Our target is a bacterial thiamine-binding protein domain-containing protein, possibly just one domain of it: MSAVLDFSIFPLDKGVSLSAYVARAIRIVKESGLPYVFSPMSTSVEGEWDEVLALVTRCKDELAKDCDRIHVAIRVDWRDGPGGRLSAKVKSVEEKL

Our starting binder is an antibody Fv, made of VH and VL: VH: QVQLVQSGAEVKKPGSSVKVSCKASGGRSFVLQTSWVRQAPGQGLEWMGWINLILGKANYAQKFQGRVIITADESSNTAYMELNSLKSEDTAVYYCAKRMYDDDDDDYYIGYDSGLIWGQGTMVTVSS VL: DIVLTQTPLSLPVSLGDQASISCRSSQSFVDELGLLSFHWYLQKPGQSPKLLIYKVSERDSGVPDRFSGSGSGTDFTLKISRVEAEDLGVYFCSQYVRYYRITFGAGTKLELK

In silico complex, binder last:
């Protein structure tokens, strides 16, 4: 079983300079050990359903230490079957272009 | 540079327990993932288990299931491995190890671990 | 379980020799990004293991270019173009299973003739 989760996260109470806060979240993604792709607008991760949600929760909890309002956008594609879908999803779309 | 410093050598009797500590320094969130590996004298490396505080998981090798407990305390930046019901064949050097990530990779849009850094090891001797 | 079979288990050499160590996996693993999480470690006498090569072929920082890793599928090789005294020790291959579980080869002892 695998879930591909794509998310973006940033505080709403910190004005326009957000890169330091986003960097704290991305460090947690790196430290999680889940495979991930960091993109300009979002971050994709793959794992079991509970793992990818726990990761996003930890990212929110990190920012909540000093942020009063946090925006999180999440999309999840879950499939009963083997992992390794981050690169396979991109490759499947490219082959159909 | 992350460094892992383990607690000192221990001599134990069969049937007792040992708890080895592993303190990380020189980094930010370095005990969030910790693996434990042992090496009996003259033998190879044997993975015992792993903890991940970000994912809220711990996994153990089947051989140690029920005897090993791996924990971590984020506030003290210390991981622990407890092995219960010790036997003479548990005499070994016990290592903690942390997954490192390729921070020097310019393509951080695709990332995963770049191997392990290891603590100095803790000799545990189990003798009758 | 994944089994890593290293050959040879003992490799006697003279300084300046070329050395080659093989590691064969019982199953091919590719991570969720299509990359192998296959690494080599060197354990010198009285020391903990140290990372040498990661991701099959990438040298860790400070590792001399006389070390090279290669392989694909189930067959992997570590080569040393000119063995130096500091290269002596036990070499372990390792492979991740399900990103968190690690399997090690039995080790190859590189030693003087």
């Amino acid at each position: 079983m695998s879930a591909v989760l794509d998310f973006s996260i940033f505080p709403l109470d910190k004005g326009v300079s957000l890169s330091a806060y986003v960097a704290r979240a991305i460090r947690i993604v790196k430290e999680s050990g889940l495979p991930y792709v960091f993109s300009p607008m979002s971050t994709s991760v793959e794992g079991e359903w509970d793992e990818v949600l726990a990761l996003v929760t930890r990212c929110k909890d990190e920012l909540a230490k000093d942020c009063d309002r946090i925006h999180v956008a999440i999309r999840v594609d879950w499939r009963d079957g083997p992992g390794g879908r981050l690169s396979a999803k991109v490759k499947s779309v490219e082959e159909k272009l | 540079q992350v460094q892992l410093v383990q607690s000192g050598a221990e001599v134990k009797k069969p049937g007792s327990s040992v708890k080895v500590s592993c303190k990380a320094s020189g980094g930010r969130s370095f005990v969030l993932q910790t693996s434990w590996v042992r090496q009996a004298p003259g033998q190879g490396l044997e993975w015992m288990g792993w903890i991940n505080l970000i994912l809220g998981k711990a996994n153990y090798a089947q051989k140690f299931q029920g005897r090993v407990i791996i924990t971590a305390d984020e506030s003290s930046n210390t991981a622990y491995m407890e092995l219960n019901s010790l036997k003479s064949e548990d005499t070994a050097v016990y290592y903690c190890a942390k997954r490192m990530y390729d921070d020097d990779d310019d393509d951080y849009y695709i990332g995963y671990d770049s191997g392990l850094i290891w603590g100095q090891g803790t000799m545990v001797t189990v003798s009758s | 379980d994944i089994v890593l079979t290293q050959t040879p288990l003992s490799l006697p050499v003279s300084l300046g020799d070329q050395a080659s160590i093989s590691c064969r996996s019982s199953q091919s693993f590719v991570d969720e990004l299509g990359l192998l999480s296959f690494h080599w470690y060197l354990q010198k006498p009285g020391q903990s293991p140290k990372l040498l090569i990661y991701k099959v072929s990438e040298r860790d920082s400070g590792v001399p270019d006389r070390f090279s890793g290669s392989g694909s599928g189930t067959d992997f090789t570590l080569k040393i173009s000119r063995v130096e005294a500091e290269d002596l020790g036990v070499y372990f291959c390792s492979q991740y299973v399900r990103y968190y579980r690690i399997t090690f080869g039995a080790g190859t002892k590189l030693e003087l003739k």

The site on the target combines a helical face, carrying K30, E31, E51, R58 and E62, with a loop at G33 to P35 and a strand from Y36 to F38. The VH loops make most of the contacts, with VL alongside. Numbering runs sequentially along each chain, rather than by an antibody scheme. Every structure and outcome here comes from computational prediction of the interface, not from measurement.

## Round 1: VH S29Y and VL Y99R

We begin with VH S29Y and VL Y99R, and the pair scores above the starting design. VH S29 has no lasting contact, whereas tyrosine lies against the target's R27, I28 and E62 and hydrogen-bonds to E62. VL 99 trades contact with target L34 and a hydrogen bond to E51 for a salt bridge to E51. Added surface and matched charge could both help, and we carry both mutations forward.

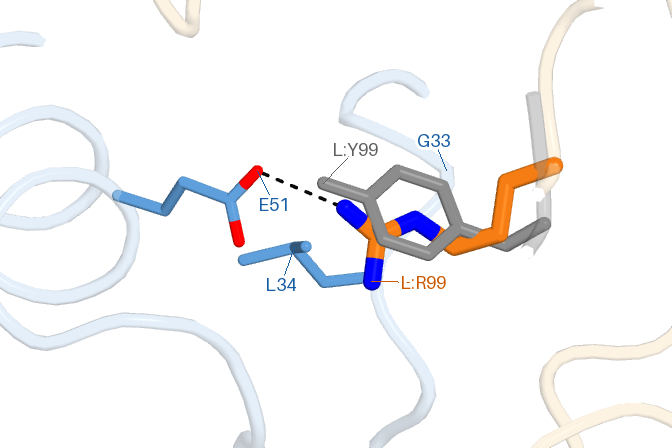
VL Y99R near target G33, L34 and E51, with the old side chain gray, the new one orange and target residues blue. Dashes in these pictures mark polar contacts in a single prediction; the text counts only contacts that most of the models share.

## Round 2: VH R28P and Q33N

VH R28P with Q33N scores level with the best design so far, so neither is kept. Proline gives up a salt bridge to target E62, but also removes a positive charge near R24 and K65, effects that may cancel. Asparagine preserves glutamine's hydrogen bond to the target's E31 backbone.

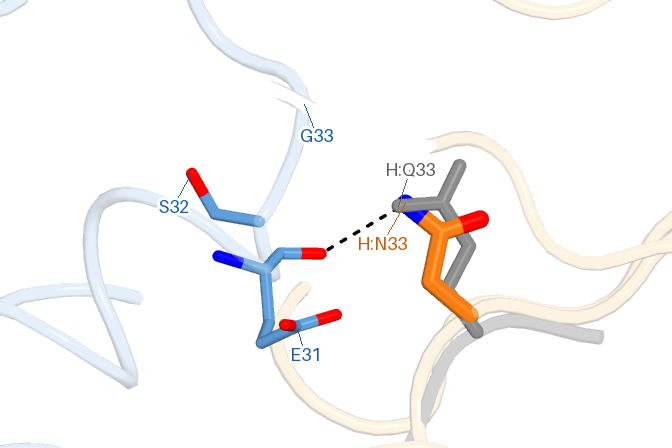
VH Q33N beside target E31, S32 and G33.

## Round 3: VH L55K and I110T

Next come VH L55K and I110T, which bring a large predicted loss. VH L55 normally rests against target L34 and E51, while I110 only grazes Y36. The mutant cannot be placed reliably on the target, so we have no new contacts to interpret and cannot divide the blame.

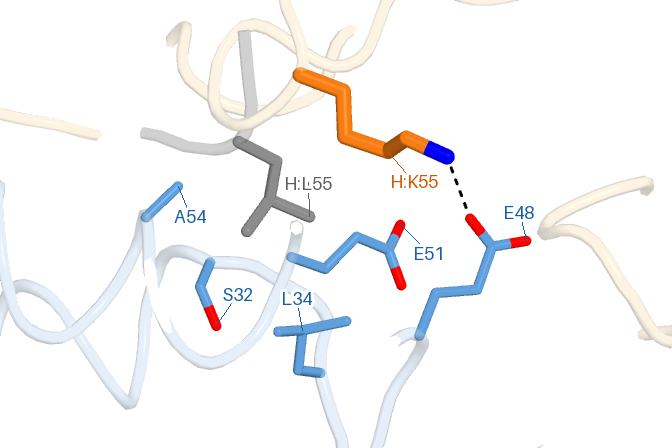
VH L55K with target S32, L34, E48, E51 and A54.

## Round 4: VH F30W and Y108Q

With VH F30W and Y108Q, predicted binding is essentially unchanged, and we keep neither. Tryptophan adds target R27 to the existing E31 contact. Glutamine stays against V37, loses S39 and forms a backbone hydrogen bond with F38. The new contacts bring no net advantage.

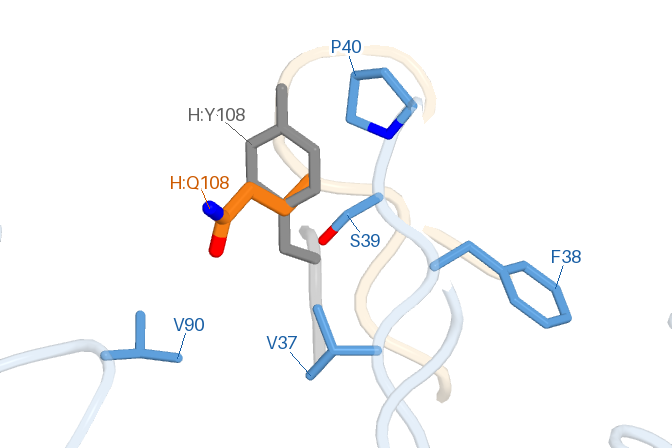
VH Y108Q along target V37, F38, S39 and P40.

## Round 5: VH L55R

VH L55R, on its own, scores far below the best design so far. Again, no dependable pose emerges. Although target E51 is nearby, a positive charge is evidently no substitute for leucine, perhaps because the neighboring L34 needs a compact, nonpolar partner.

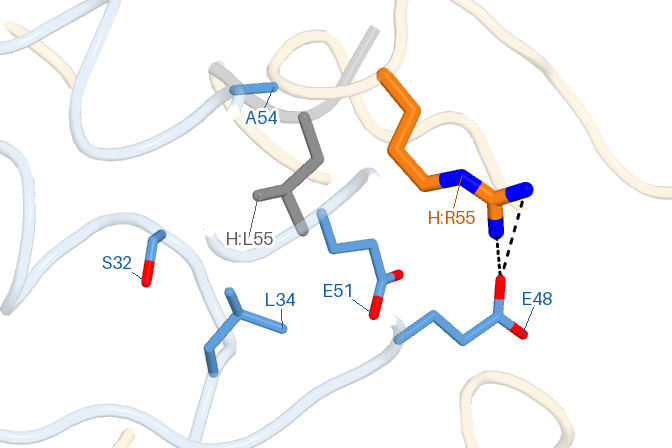
VH L55R near target S32, L34, E51 and A54.

## Round 6: VH Y29F

Removing a hydroxyl with VH Y29F makes little predicted difference, so tyrosine stays. The ring still covers target R27, I28 and E62, though the hydrogen bond to E62 disappears, as does VH F30's contact with E31. This suggests that the ring matters more than its hydroxyl.

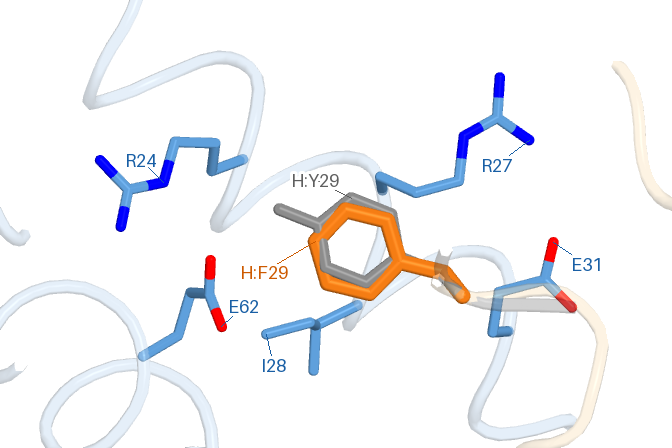
VH Y29F against target R27, I28 and E62.

## Round 7: VH I110G

VH I110G is predicted to bind more tightly, and we carry it forward. Where isoleucine merely brushes target Y36, glycine makes a backbone-to-backbone hydrogen bond with it, though VH Y108 loses contact with V37. Removing a branched side chain probably lets CDR-H3 settle against the target's strand.

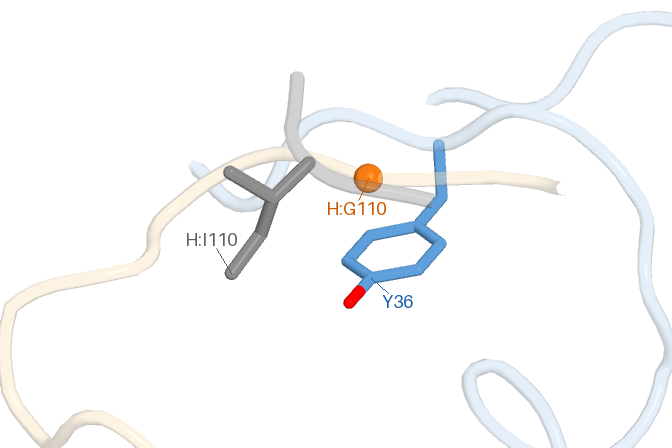
VH I110G beside target Y36.

## Round 8: VH L55W and D102T

Combining VH L55W with D102T gives a large predicted loss. Tryptophan keeps the contacts with target L34 and E51 and adds a hydrogen bond to E51's backbone, while threonine just reaches K30, where aspartate had no steady partner. But VH N52 loses its bond to the target's S32 backbone, and VH I54 leaves E31. The bulky ring may be displacing its neighbors, though D102T could contribute.

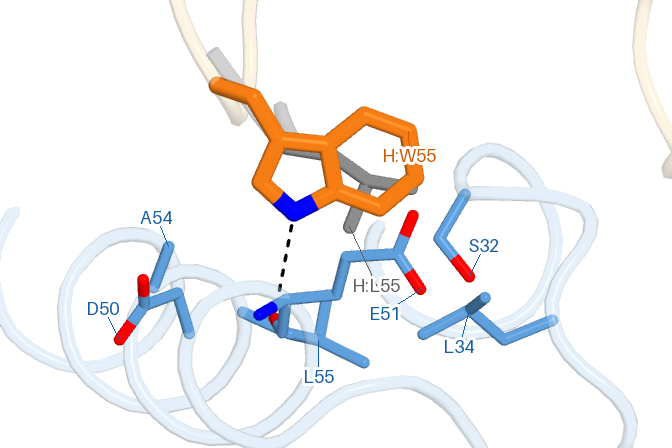
VH L55W among target S32, L34, E51 and A54.

## Round 9: VL L35Y

VL L35Y scores about the same as the best design so far and is set aside. Neither leucine nor tyrosine holds a steady contact with the target here.

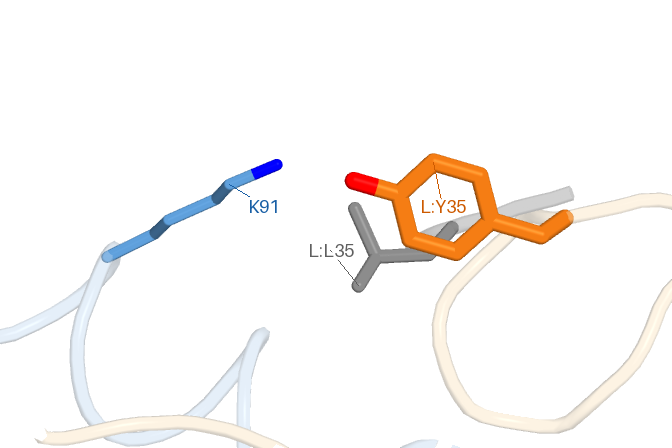
VL L35Y with target K91.

## Round 10: VL L35W

A larger ring, VL L35W, also leaves the prediction flat and is not kept. Tryptophan finds no lasting partner either, so added bulk here seems to go unused.

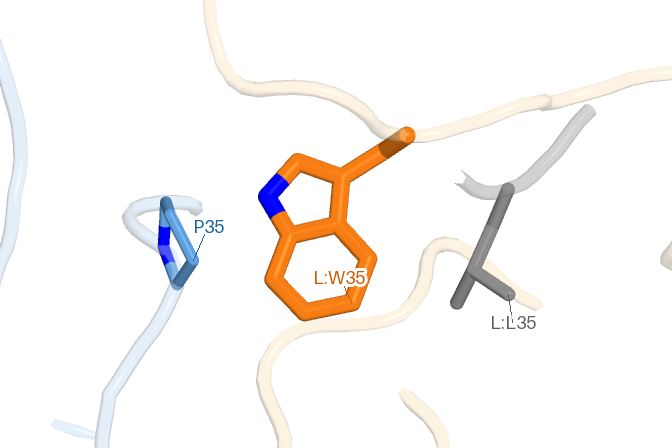
VL L35W near target P35, with the old binder overlaid on the new pose.

## Round 11: VH Y108I and VL E32R

VH Y108I plus VL E32R yields no clear predicted change, so we keep neither. Isoleucine retains the backbone bond to target F38. The VL arginine keeps contact with P35, gives up G84 and forms a salt bridge to E51. Meanwhile VH K57 loses its bridge to target E48, so the charge pairing may simply be redistributed.

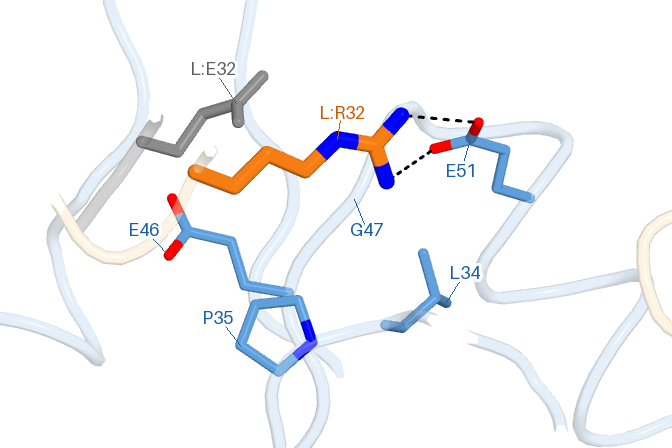
VL E32R near target P35, E46 and E51, with the old binder overlaid on the new pose.

## Round 12: VH N52L and Y109F

The mutant carrying VH N52L and Y109F is predicted to bind much more weakly. Leucine touches target E51, but its side chain cannot make asparagine's hydrogen bond to the S32 backbone. Phenylalanine hardly reaches V37, where tyrosine lay against both V37 and V90. VH Q33 also loses its bond to target E31. Either mutation could be responsible.

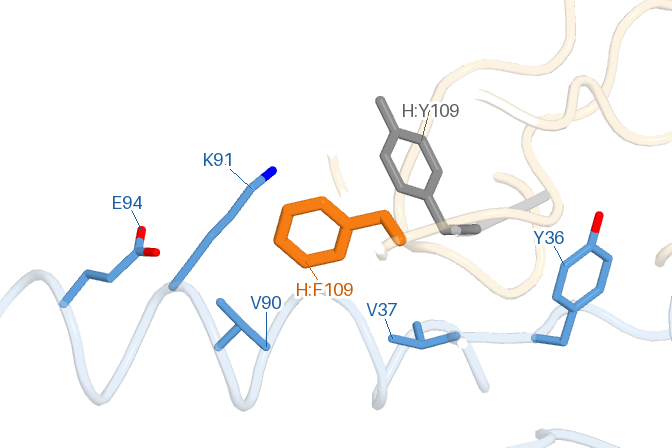
VH Y109F near target Y36, V37 and V90.

## Round 13: VH L32I and G110S

VH L32I together with G110S scores below the best design so far. Isoleucine loosens the contact with target R58. Serine keeps the Y36 backbone bond and presses against P35 and Y36, but VH Y108 loses its bond to F38. Even a small side chain may disturb the strand pairing, although this round does not isolate it.

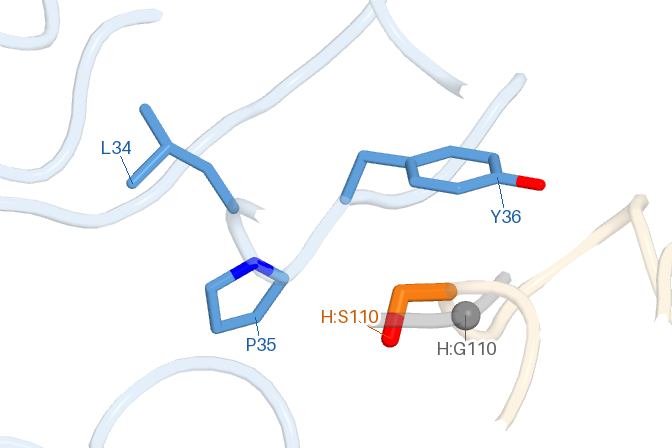
VH G110S beside target L34, P35 and Y36.

## Round 14: VH Y101W

VH Y101W is neutral in the prediction, and tyrosine stays. The ring's contacts move from target K30 and E31 to E31 and G33, apparently exchanging one patch for a comparable one.

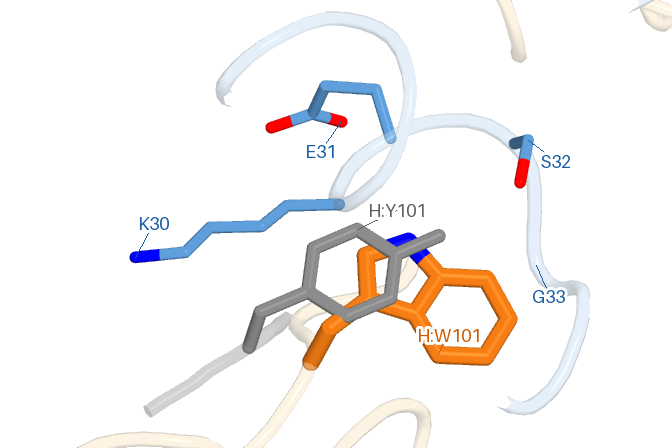
VH Y101W over target K30, E31 and G33.

## Round 15: VH N52G and G111S

For VH N52G with G111S, the predicted loss is large. Glycine at 52 forfeits the hydrogen bond to target S32, and serine at 111 loses glycine's light contact with G33 through Y36. The whole binder shifts. Both replacements of VH N52 thus accompany steep losses, suggesting an anchoring role, though each comes with another mutation.

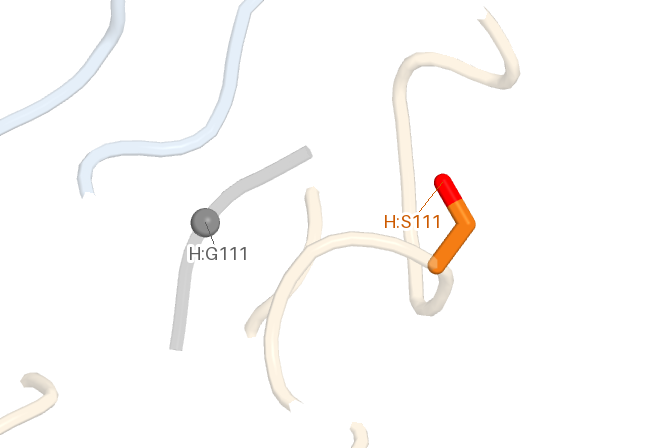
VH G111S, with the old binder overlaid on the new pose and no target residue close enough to draw.

## Round 16: VH Y108T and Y109R

VH Y108T and Y109R give a predicted gain, and both go forward. Threonine keeps the backbone bond to target F38. Arginine stays against V37, leaves V90 and hydrogen-bonds to the L86 backbone, an interaction suited to its long, polar side chain. VL R99 also gains a salt bridge to target E48, and VL L35 now meets P35. The arginine's new bond is a plausible cause, but we see only the pair's effect.

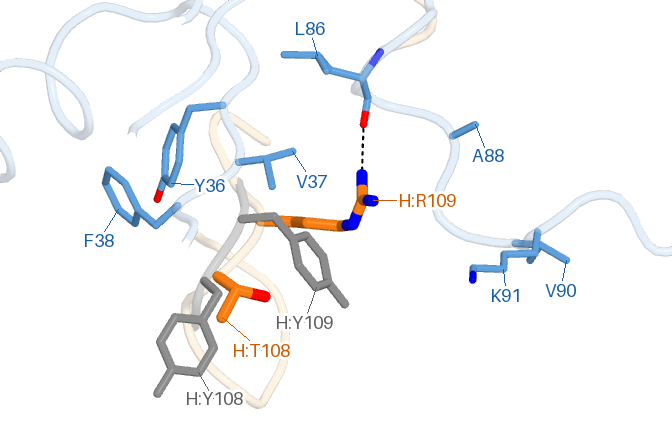
VH Y108T and Y109R with target V37, F38, L86 and V90.

## Round 17: VH Q33N

Tried alone, VH Q33N is predicted to bind more weakly than the best design so far. The shorter amide now only skims target E31 and S32, losing the hydrogen bond to the E31 backbone. In round 2 that bond survived, so asparagine's reach seems to depend on its surroundings. Glutamine stays.

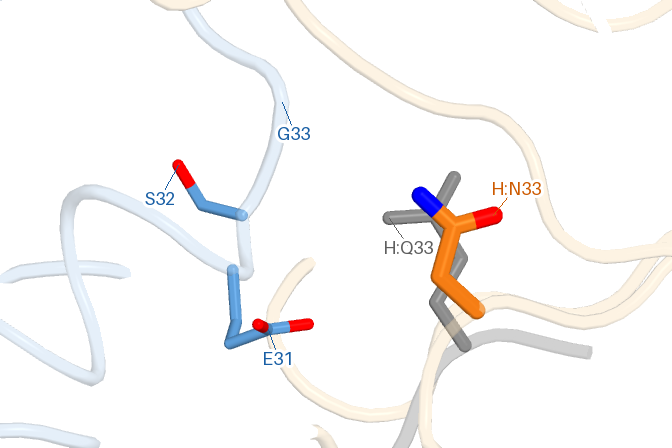
VH Q33N next to target E31, S32 and G33.

## What the target wants

The best design overall comes from round 16. It carries VH S29Y, Y108T, Y109R and I110G with VL Y99R, and it scores far above the start, with a confidently predicted interface: VH: QVQLVQSGAEVKKPGSSVKVSCKASGGRYFVLQTSWVRQAPGQGLEWMGWINLILGKANYAQKFQGRVIITADESSNTAYMELNSLKSEDTAVYYCAKRMYDDDDDDTRGGYDSGLIWGQGTMVTVSS VL: DIVLTQTPLSLPVSLGDQASISCRSSQSFVDELGLLSFHWYLQKPGQSPKLLIYKVSERDSGVPDRFSGSGSGTDFTLKISRVEAEDLGVYFCSQYVRRYRITFGAGTKLELK

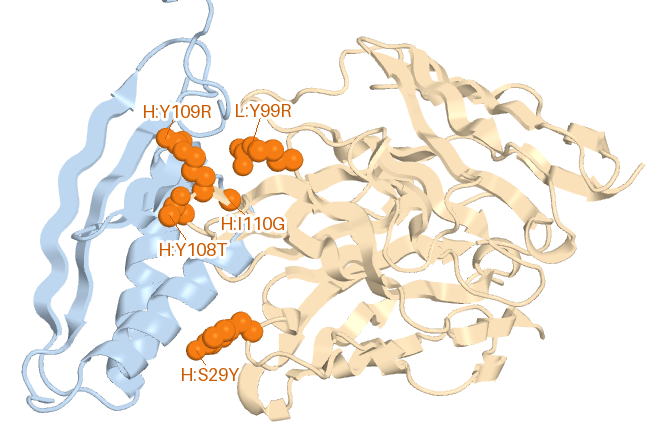
The whole final complex, with the target pale blue, the binder pale orange and side chains that differ from the start as orange spheres.

So what do the predictions favor? On the helical face, they favor an aromatic ring at VH 29, glutamine at VH 33 and asparagine at VH 52 to reach the target's backbone, and compact hydrophobic side chains at VH I54 and L55. Around these sit complementary charges: VH K57 and VL R99 face target E48 and E51, VH K98 faces E31, and VH E74 and D103 meet R58 and K30 respectively.

Along the strand, they favor close backbone pairing, with glycine at VH 110 against target Y36. VH 108, opposite F38, tolerates varied side chains, and its threonine works alongside an arginine at VH 109 that reaches L86.

Avoid long, charged or bulky replacements for VH L55, and be wary of removing VH N52, shortening Q33 or adding side chains at G110 and G111. Larger rings at VH 30, VH 101 and VL 35 bring no predicted benefit.